Student: A lysine juts from a helix at this site, with the nanobody's CDR3 gathered around it. The target is a DUF1819 family protein from Coriobacteriia.

Target sequence: MTGNERQKYSLSFTSIGARRLETAEVARAFVETSDWAEVRRRIVEDDIISLNKESTRKRVGAEIIKRLKMLDADELAFLADAIDDDQLAMTWLAICRTYQVLYSFSTDVVAARFSNMVPDVPRTAWAAFVDEQSVDHPELSRLTEKSLKQLEFRAFGMLRECRLLDNAGNITPLYPSLRFADLIRERAPQDIELFPKAGVLL

Starting nanobody, numbered sequentially rather than by an antibody scheme: QVQLVESGGGLVRTGGSLRLSCAASGSISGILAMKWYRQAPGLQREWIATIPTFPYPYYASSVEGRFTGSRENEETVYLYLNNLEPEDTAVYYCEVVISDSIDDYWGQGTQVTVSS

Predicted starting complex, target first:
């Protein structure tokens, strides 16, 4: 994980949240068209994600497309038809493949605490994690207090939107289908570690 | 503005090895991953490997254990093809995923031919 990786963390996940329903709709559009340019046109012109302002559709659409480019065609096809916990799990997977800080937090803190029978993720766990990550990622140290709070607020918001945390900060595992588990084990078995292990993910 | 060049293909015997490379050039900022695909004649393009900037490469089950990806630098990755079989004969393509562009960037491909 560490060592020669000195690429700056992208922290732009603060722009839109998890957007699980819009994410699934964009995945469906890509499965239908196999053409990200046409998907962009549908988002902006045909408003397939149901957002009032064109500027919002452009911004949200671009972020979702970026996240979904981290999935392969079979993963996108699965997401396009996914419901319930499968949809949430695929959404979180795409986010974490895009944002290394969230990937690491999900594996090293959220899923790890669940495996160790620690039931919650307090804001102090996020703060400690960010301090630890700052050793190899000095861009985190250069953020203002306001920006750090925004990162925290958005990170926890997305975990709640994906139902990986409840409103009290307790870890709530997802129960995706066997099809989800088989797909990820075939593609990227280590990505199972993103999730608190329950049900078929054990 | 982004260009990809795959190289390293060729003719090898069954059991042989090759190293493919994919080099991105142009105005590149924020590469998230470089992905490998292959296409045999008459078949659809098959995803075989993803080499993300983090945390580690991952592979389709058809090549797991035989193919290994590595990143040389931000713009260049390798795919080591070991213990090649005739079924691995295909044109191998690289795709790059870039954080500030949602356009698709593909190379022209490099031919791998495995003889019995």
């Amino acid at each position: 994980m560490t060592g020669n990786e000195r690429q700056k963390y992208s922290l732009s996940f603060t722009s839109i949240g998890a957007r699980r329903l819009e994410t699934a709709e964009v995945a469906r559009a890509f499965v239908e068209t196999s053409d990200w340019a046409e998907v962009r046109r549908r988002i902006v012109e045909d408003d397939i994600i149901s957002l009032n302002k064109e500027s919002t559709r452009k911004r949200v659409g671009a972020e979702i497309i970026k996240r979904l480019k981290m999935l392969d065609a079979d993963e996108l096809a699965f997401l396009a038809d996914a419901i319930d916990d499968d949809q949430l799990a695929m959404t979180w997977l795409a986010i974490c493949r895009t944002y290394q800080v969230l990937y690491s937090f999900s594996t090293d803190v959220v899923a790890a605490r669940f495996s160790n029978m620690v039931p919650d993720v307090p804001r102090t766990a996020w703060a400690a994690f960010v301090d630890e990550q700052s050793v190899d990622h000095p861009e985190l140290s250069r953020l203002t207090e306001k920006s750090l709070k925004q990162l925290e607020f958005r990170a926890f918001g997305m975990l709640r939107e994906c139902r990986l945390l409840d409103n009290a900060g307790n870890i709530t595992p997802l129960y995706p289908s066997l099809r989800f588990a088989d797909l990820i084990r075939e593609r990227a078995p280590q990505d199972i570690e993103l999730f608190p292990k329950a049900g078929v993910l054990l | 503005q982004v260009q990809l060049v795959e190289s390293g293909g060729g003719l090898v015997r069954t059991g042989g090895s090759l190293r493919l490379s994919c080099a991105a050039s142009g105005s590149i900022s924020g590469i998230l991953a470089m992905k490998w695909y292959r296409q045999a004649p008459g078949l659809q393009r098959e995803w075989i490997a993803t080499i993300p900037t983090f945390p580690y490469p991952y592979y389709a089950s058809s090549v797991e254990g035989r193919f290994t990806g590595s990143r040389e630098n931000e713009e260049t990755v390798y795919l080591y093809l070991n213990n090649l079989e005739p079924e691995d004969t295909a044109v191998y393509y690289c795709e790059v995923v870039i954080s500030d562009s949602i356009d698709d960037y593909w190379g022209q491909g490099t031919q791998v031919t495995v003889s019995s």

How do they meet?

Tutor: That lysine, K69, forms a salt bridge with the binder's D104. CDR1 lies against the target's M70, and CDR2 reaches its R97, Y103 and Q190. Every structure and outcome here is computed, and none is measured. Each trial modifies the baseline, the best design so far.

Student: Does the binder change I31→H help or hurt?

Tutor: It hurts, by prediction. In CDR1, I31 hydrogen-bonds through its backbone to the target's Q7, whereas histidine keeps no steady contact. The polar ring may seat the loop differently. The baseline stays.

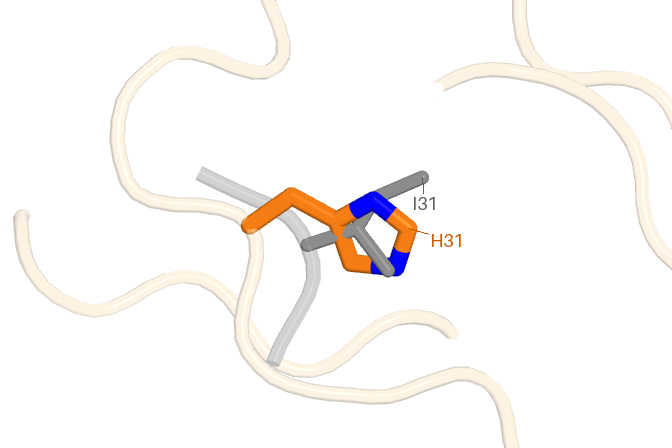
I31→H, with no target residue near enough to draw; close-ups show old side chains gray, new ones orange and target residues blue. In every panel, a dashed line is a polar contact in that particular model; some don't hold up in repeat predictions, and the text doesn't count them.

Student: Is Y56→N/Y58→W, in CDR2, expected to increase affinity?

Tutor: Yes, an increase is expected, and both changes enter the baseline. Asparagine gives up tyrosine's hydrogen bonds to the target's D191 but has a backbone bond to Q190. Tryptophan loses a hydrogen bond to the target's R97, still packs against R97 and A188, and adds R187. A broad ring may suit those long arginine side chains, though this trial cannot apportion credit.

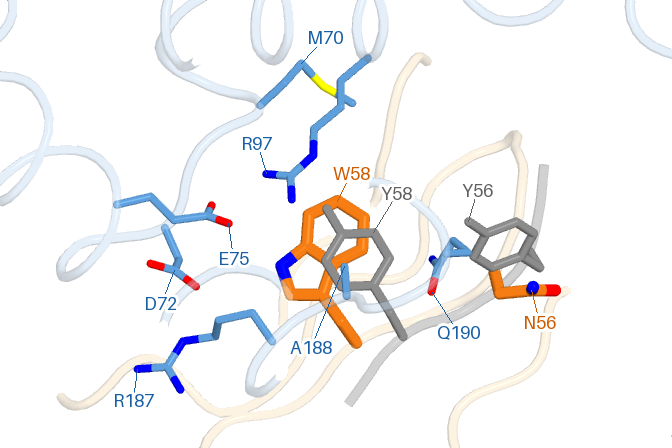
Y56→N/Y58→W, with target residues including R97, R187, A188 and Q190.

Student: What happens to predicted affinity with L32→I/P55→V?

Tutor: It falls sharply, so neither is kept. In CDR1, isoleucine holds on to the target's M70 but trades K66 for T98. In CDR2, valine touches the target's Y103 and Q190 as proline does. Farther off, the binder's I102 leaves the target's K66, and its D103 loses a salt bridge to R40. The binder may shift as a whole, through either change.

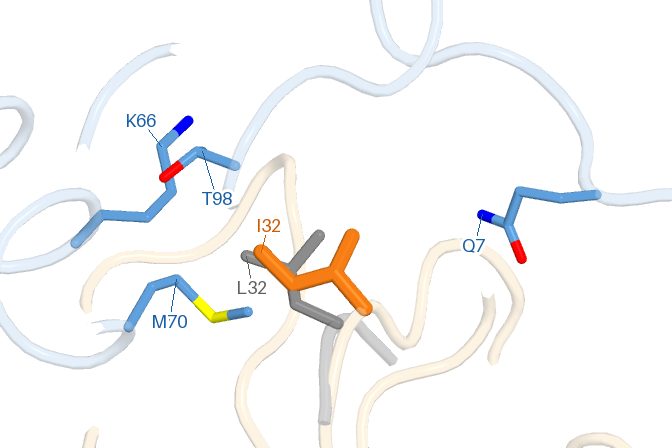
The L32→I change, with target residues Q7, K66, M70 and T98.

Student: Does F54→Y help or hurt?

Tutor: The prediction is that it hurts, and phenylalanine stays. This CDR2 ring rests against the target's R97, Y99, Q100 and Y103. Tyrosine gains a hydrogen bond to the target's S104 but loses R97 and Y99. Accommodating the hydroxyl may pull the ring from its seat.

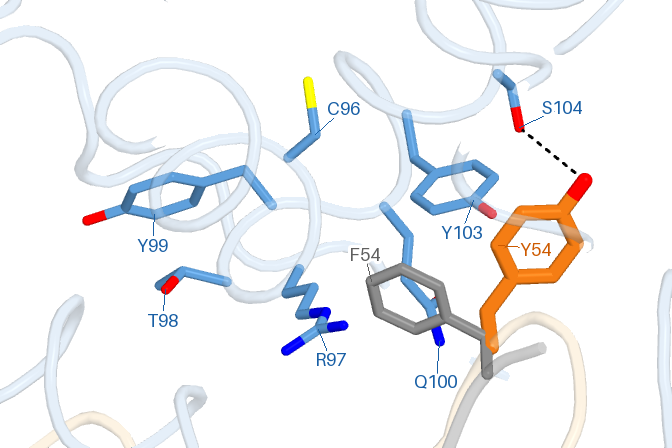
F54→Y, with target residues including R97, Y99, Q100, Y103 and S104.

Student: Should we expect higher affinity from V97→I/I98→L, in CDR3?

Tutor: Yes, a rise is predicted, and this becomes the baseline. Binder position 97 packs against the target's K69 and M70 before and after, while 98 only grazes K66. Elsewhere, the binder's I31 regains its bond to the target's Q7, and its S61 bonds to E186. Isoleucine's extra carbon might fit the nonpolar stretches of lysine and methionine more snugly, but neither change is isolated.

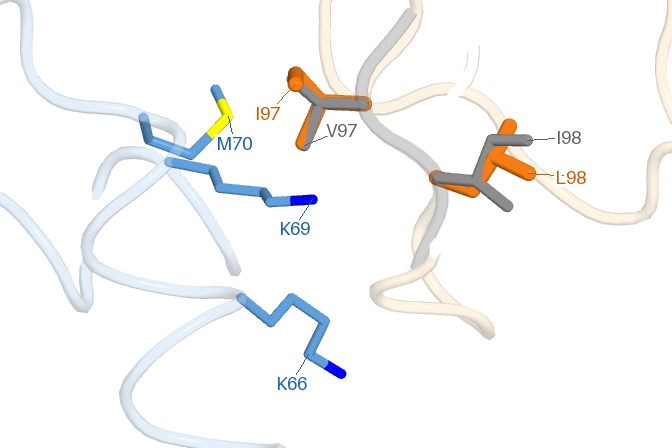
V97→I/I98→L, with target residues K66, K69 and M70.

Student: Describe the effect of T53→V/F54→K on predicted affinity.

Tutor: It falls, and the baseline stands. Valine touches the target's Q7 as threonine does. Lysine keeps the target's Q100 but loses R97 and Y103, and the bonds to Q7 and E186 disappear. A flexible, positive chain seems a poor substitute for a flat ring beside an arginine, although two changes are in play.

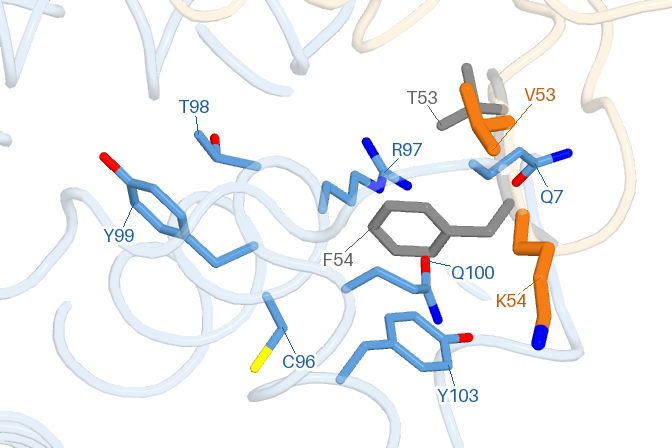
T53→V/F54→K, with target residues including Q7, R97, Q100 and Y103.

Student: Does P55→A/W58→F help or hurt?

Tutor: It hurts badly in the prediction, and both are dropped. Alanine loses the target's Y103 and scarcely reaches Q190. Phenylalanine keeps tryptophan's partners and adds the target's D72. The binder's F54 slips off the target's R97, and its L32 off K66, though its E95 gains a salt bridge to K69. Lost packing at 55 is a plausible cause, but the pair cannot be separated.

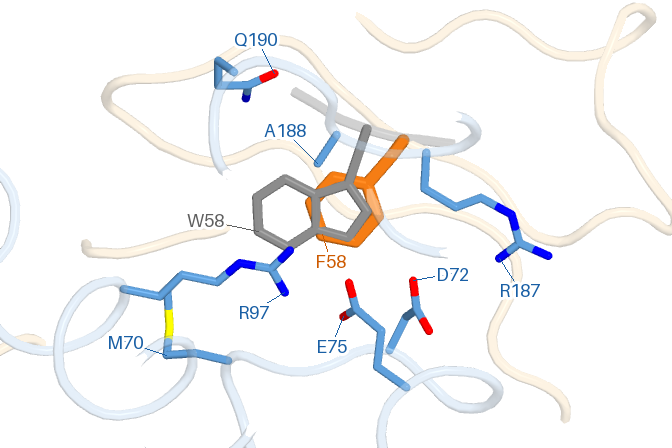
The W58→F change, with target residues including D72, R97, R187 and A188.

Student: Is F54→I/N56→S expected to raise affinity?

Tutor: No, a large decrease is expected, so the baseline remains. Serine preserves the backbone bond to the target's Q190. Isoleucine packs against the target's Q100 and gains a backbone bond there, but loses R97 and Y103. The bonds to Q7 and E186 also go. I suspect the missing ring, without being able to clear serine.

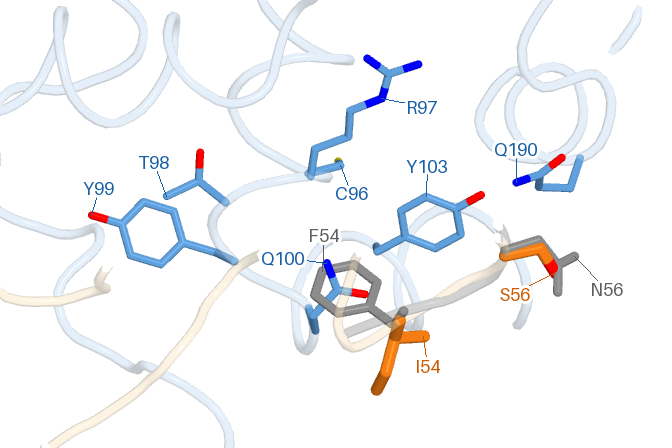
F54→I/N56→S, with target residues including R97, Q100, Y103 and Q190.

Student: How does predicted affinity respond to F54→V/D104→E?

Tutor: It drops steeply, and neither change survives. Valine, like isoleucine, holds only the target's Q100. In CDR3, glutamate rests against the target's W36 instead of forming aspartate's salt bridge with K69, so the same charge on a longer chain misses its partner. The Q7 and E186 bonds vanish too. Either change could be costly.

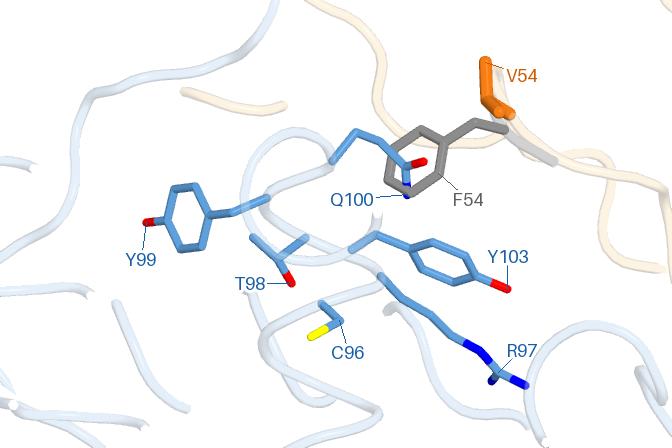
The F54→V change, with target residues including R97, Q100 and Y103.

Student: Does N56→Y help or hurt?

Tutor: Neither, by prediction, so asparagine stays. Tyrosine packs against the target's Q190 and bonds to the backbone there and at D191, yet these extra contacts bring no clear gain. That suggests tryptophan at 58 supplied the earlier improvement, although the baseline has changed since.

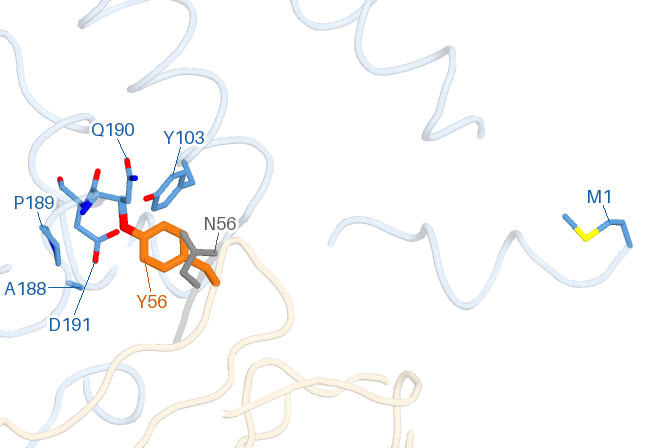
N56→Y, with target residues including Y103, Q190 and D191.

Student: Is T53→V alone expected to increase affinity?

Tutor: No, it is expected to stay about level, and threonine remains. These similarly shaped side chains both touch the target's Q7, so the hydroxyl seems dispensable, as does the lost bond from the binder's I31 to Q7. This points to F54→K as the trouble in their earlier pairing.

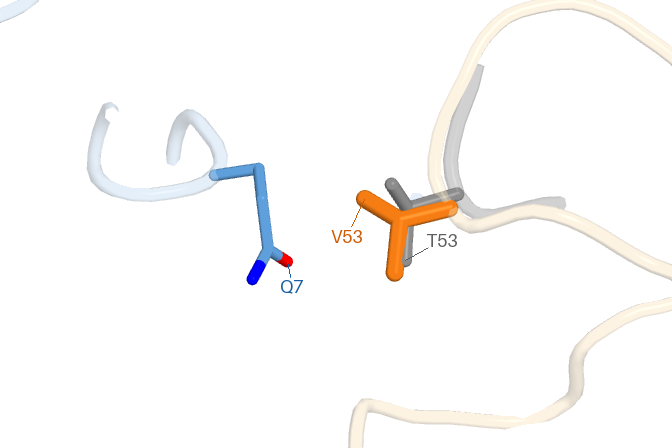
T53→V, with the target's Q7.

Student: Describe what I31→V does to predicted affinity.

Tutor: It holds steady, and the baseline is unchanged. Valine merely brushes the target's Q7, without isoleucine's backbone bond. Losing that bond therefore hardly explains histidine's result; perhaps the loop prefers a branched, nonpolar residue here.

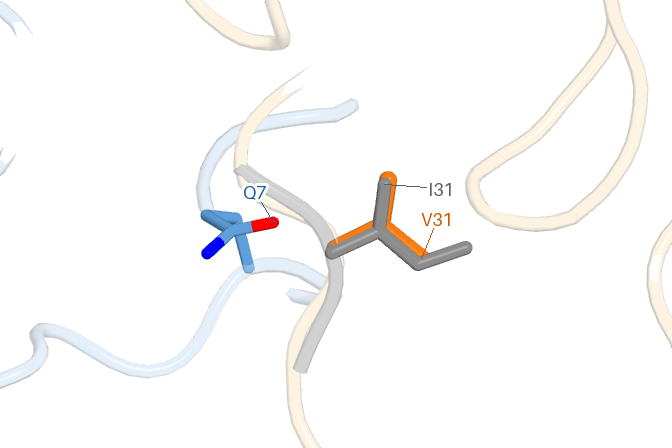
I31→V, with the target's Q7.

Student: Does L32→W help or hurt?

Tutor: It is predicted to hurt greatly, so leucine stays. Tryptophan keeps the target's K66 but exchanges M70 for T98, and the bond to E186 is lost. Isoleucine also moved toward T98, which suggests that leucine's particular shape fits against K66 and M70.

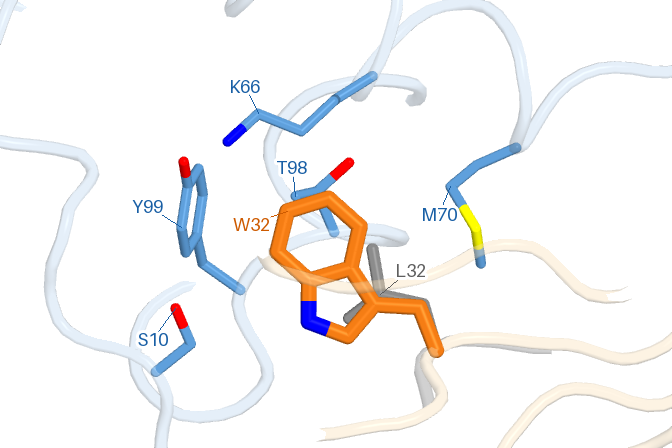
L32→W, with target residues including K66, M70 and T98.

Student: Is an affinity gain expected from P55→T?

Tutor: No, little difference is expected, and proline is retained. Threonine packs against the target's Y103 and Q190 just as proline does, so the ring appears optional. Valine has a similar shape, which casts suspicion on L32→I in that earlier pair.

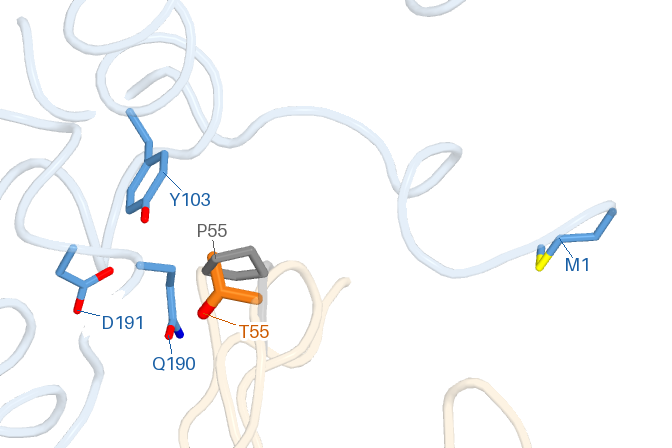
P55→T, with target residues M1, Y103, Q190 and D191.

Student: What does W58→R do to predicted affinity?

Tutor: It rises, and arginine joins the baseline. It keeps tryptophan's packing against the target's R97, R187 and A188, while adding a salt bridge to D72 and a hydrogen bond to the M70 backbone. The binder's T50 now bonds to the target's D72 too, while the Q7 bond goes. The new polar contacts apparently outweigh the like charge of nearby R97.

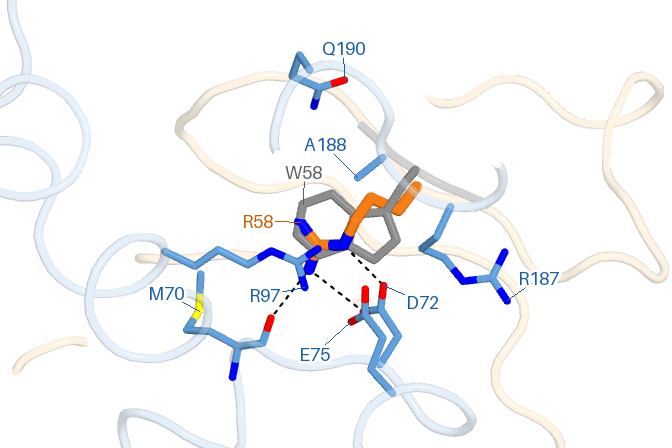
W58→R, with target residues including M70, D72, R97, R187 and A188.

Student: Which design is best overall?

Tutor: That one, carrying Y56→N/Y58→R/V97→I/I98→L. It is predicted to bind far better than the start, with a confidently modelled interface.

Final sequence: QVQLVESGGGLVRTGGSLRLSCAASGSISGILAMKWYRQAPGLQREWIATIPTFPNPRYASSVEGRFTGSRENEETVYLYLNNLEPEDTAVYYCEVILSDSIDDYWGQGTQVTVSS

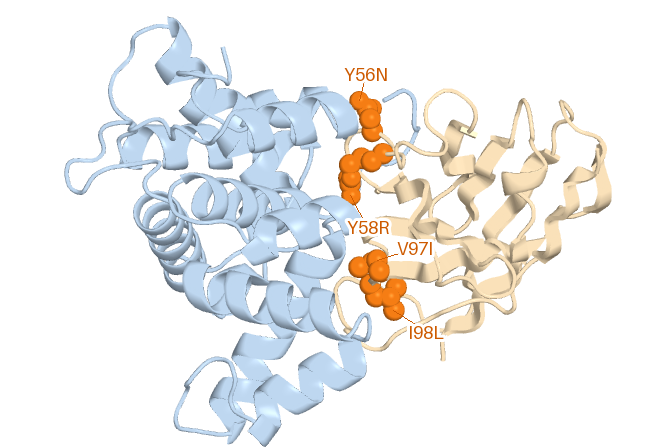
The whole final complex, with the target pale blue, the binder pale orange and side chains differing from the start as orange spheres.

Student: What does this target want from a binder?

Tutor: The predictions favor phenylalanine at binder position 54, against the target's R97, Q100 and Y103, and leucine at 32, against its M70. At 58 they favor arginine, long enough to pack and charged to pair with the target's D72. Position 55 takes proline or threonine, each reaching the target's Y103.

In CDR3, they favor isoleucine at 97 and leucine at 98, judged only as a pair. The binder's D103 and D104 form salt bridges with the target's R40 and K69 and look worth keeping, though neither is tested alone. Positions 31, 53 and 56 tolerate valine, valine and tyrosine respectively.

The predictions argue against histidine at 31, tryptophan at 32 and tyrosine at 54. Less directly, they discourage isoleucine at 32 and any loss of the ring at 54. Even a new hydrogen bond seems a poor trade when it displaces that ring's packing.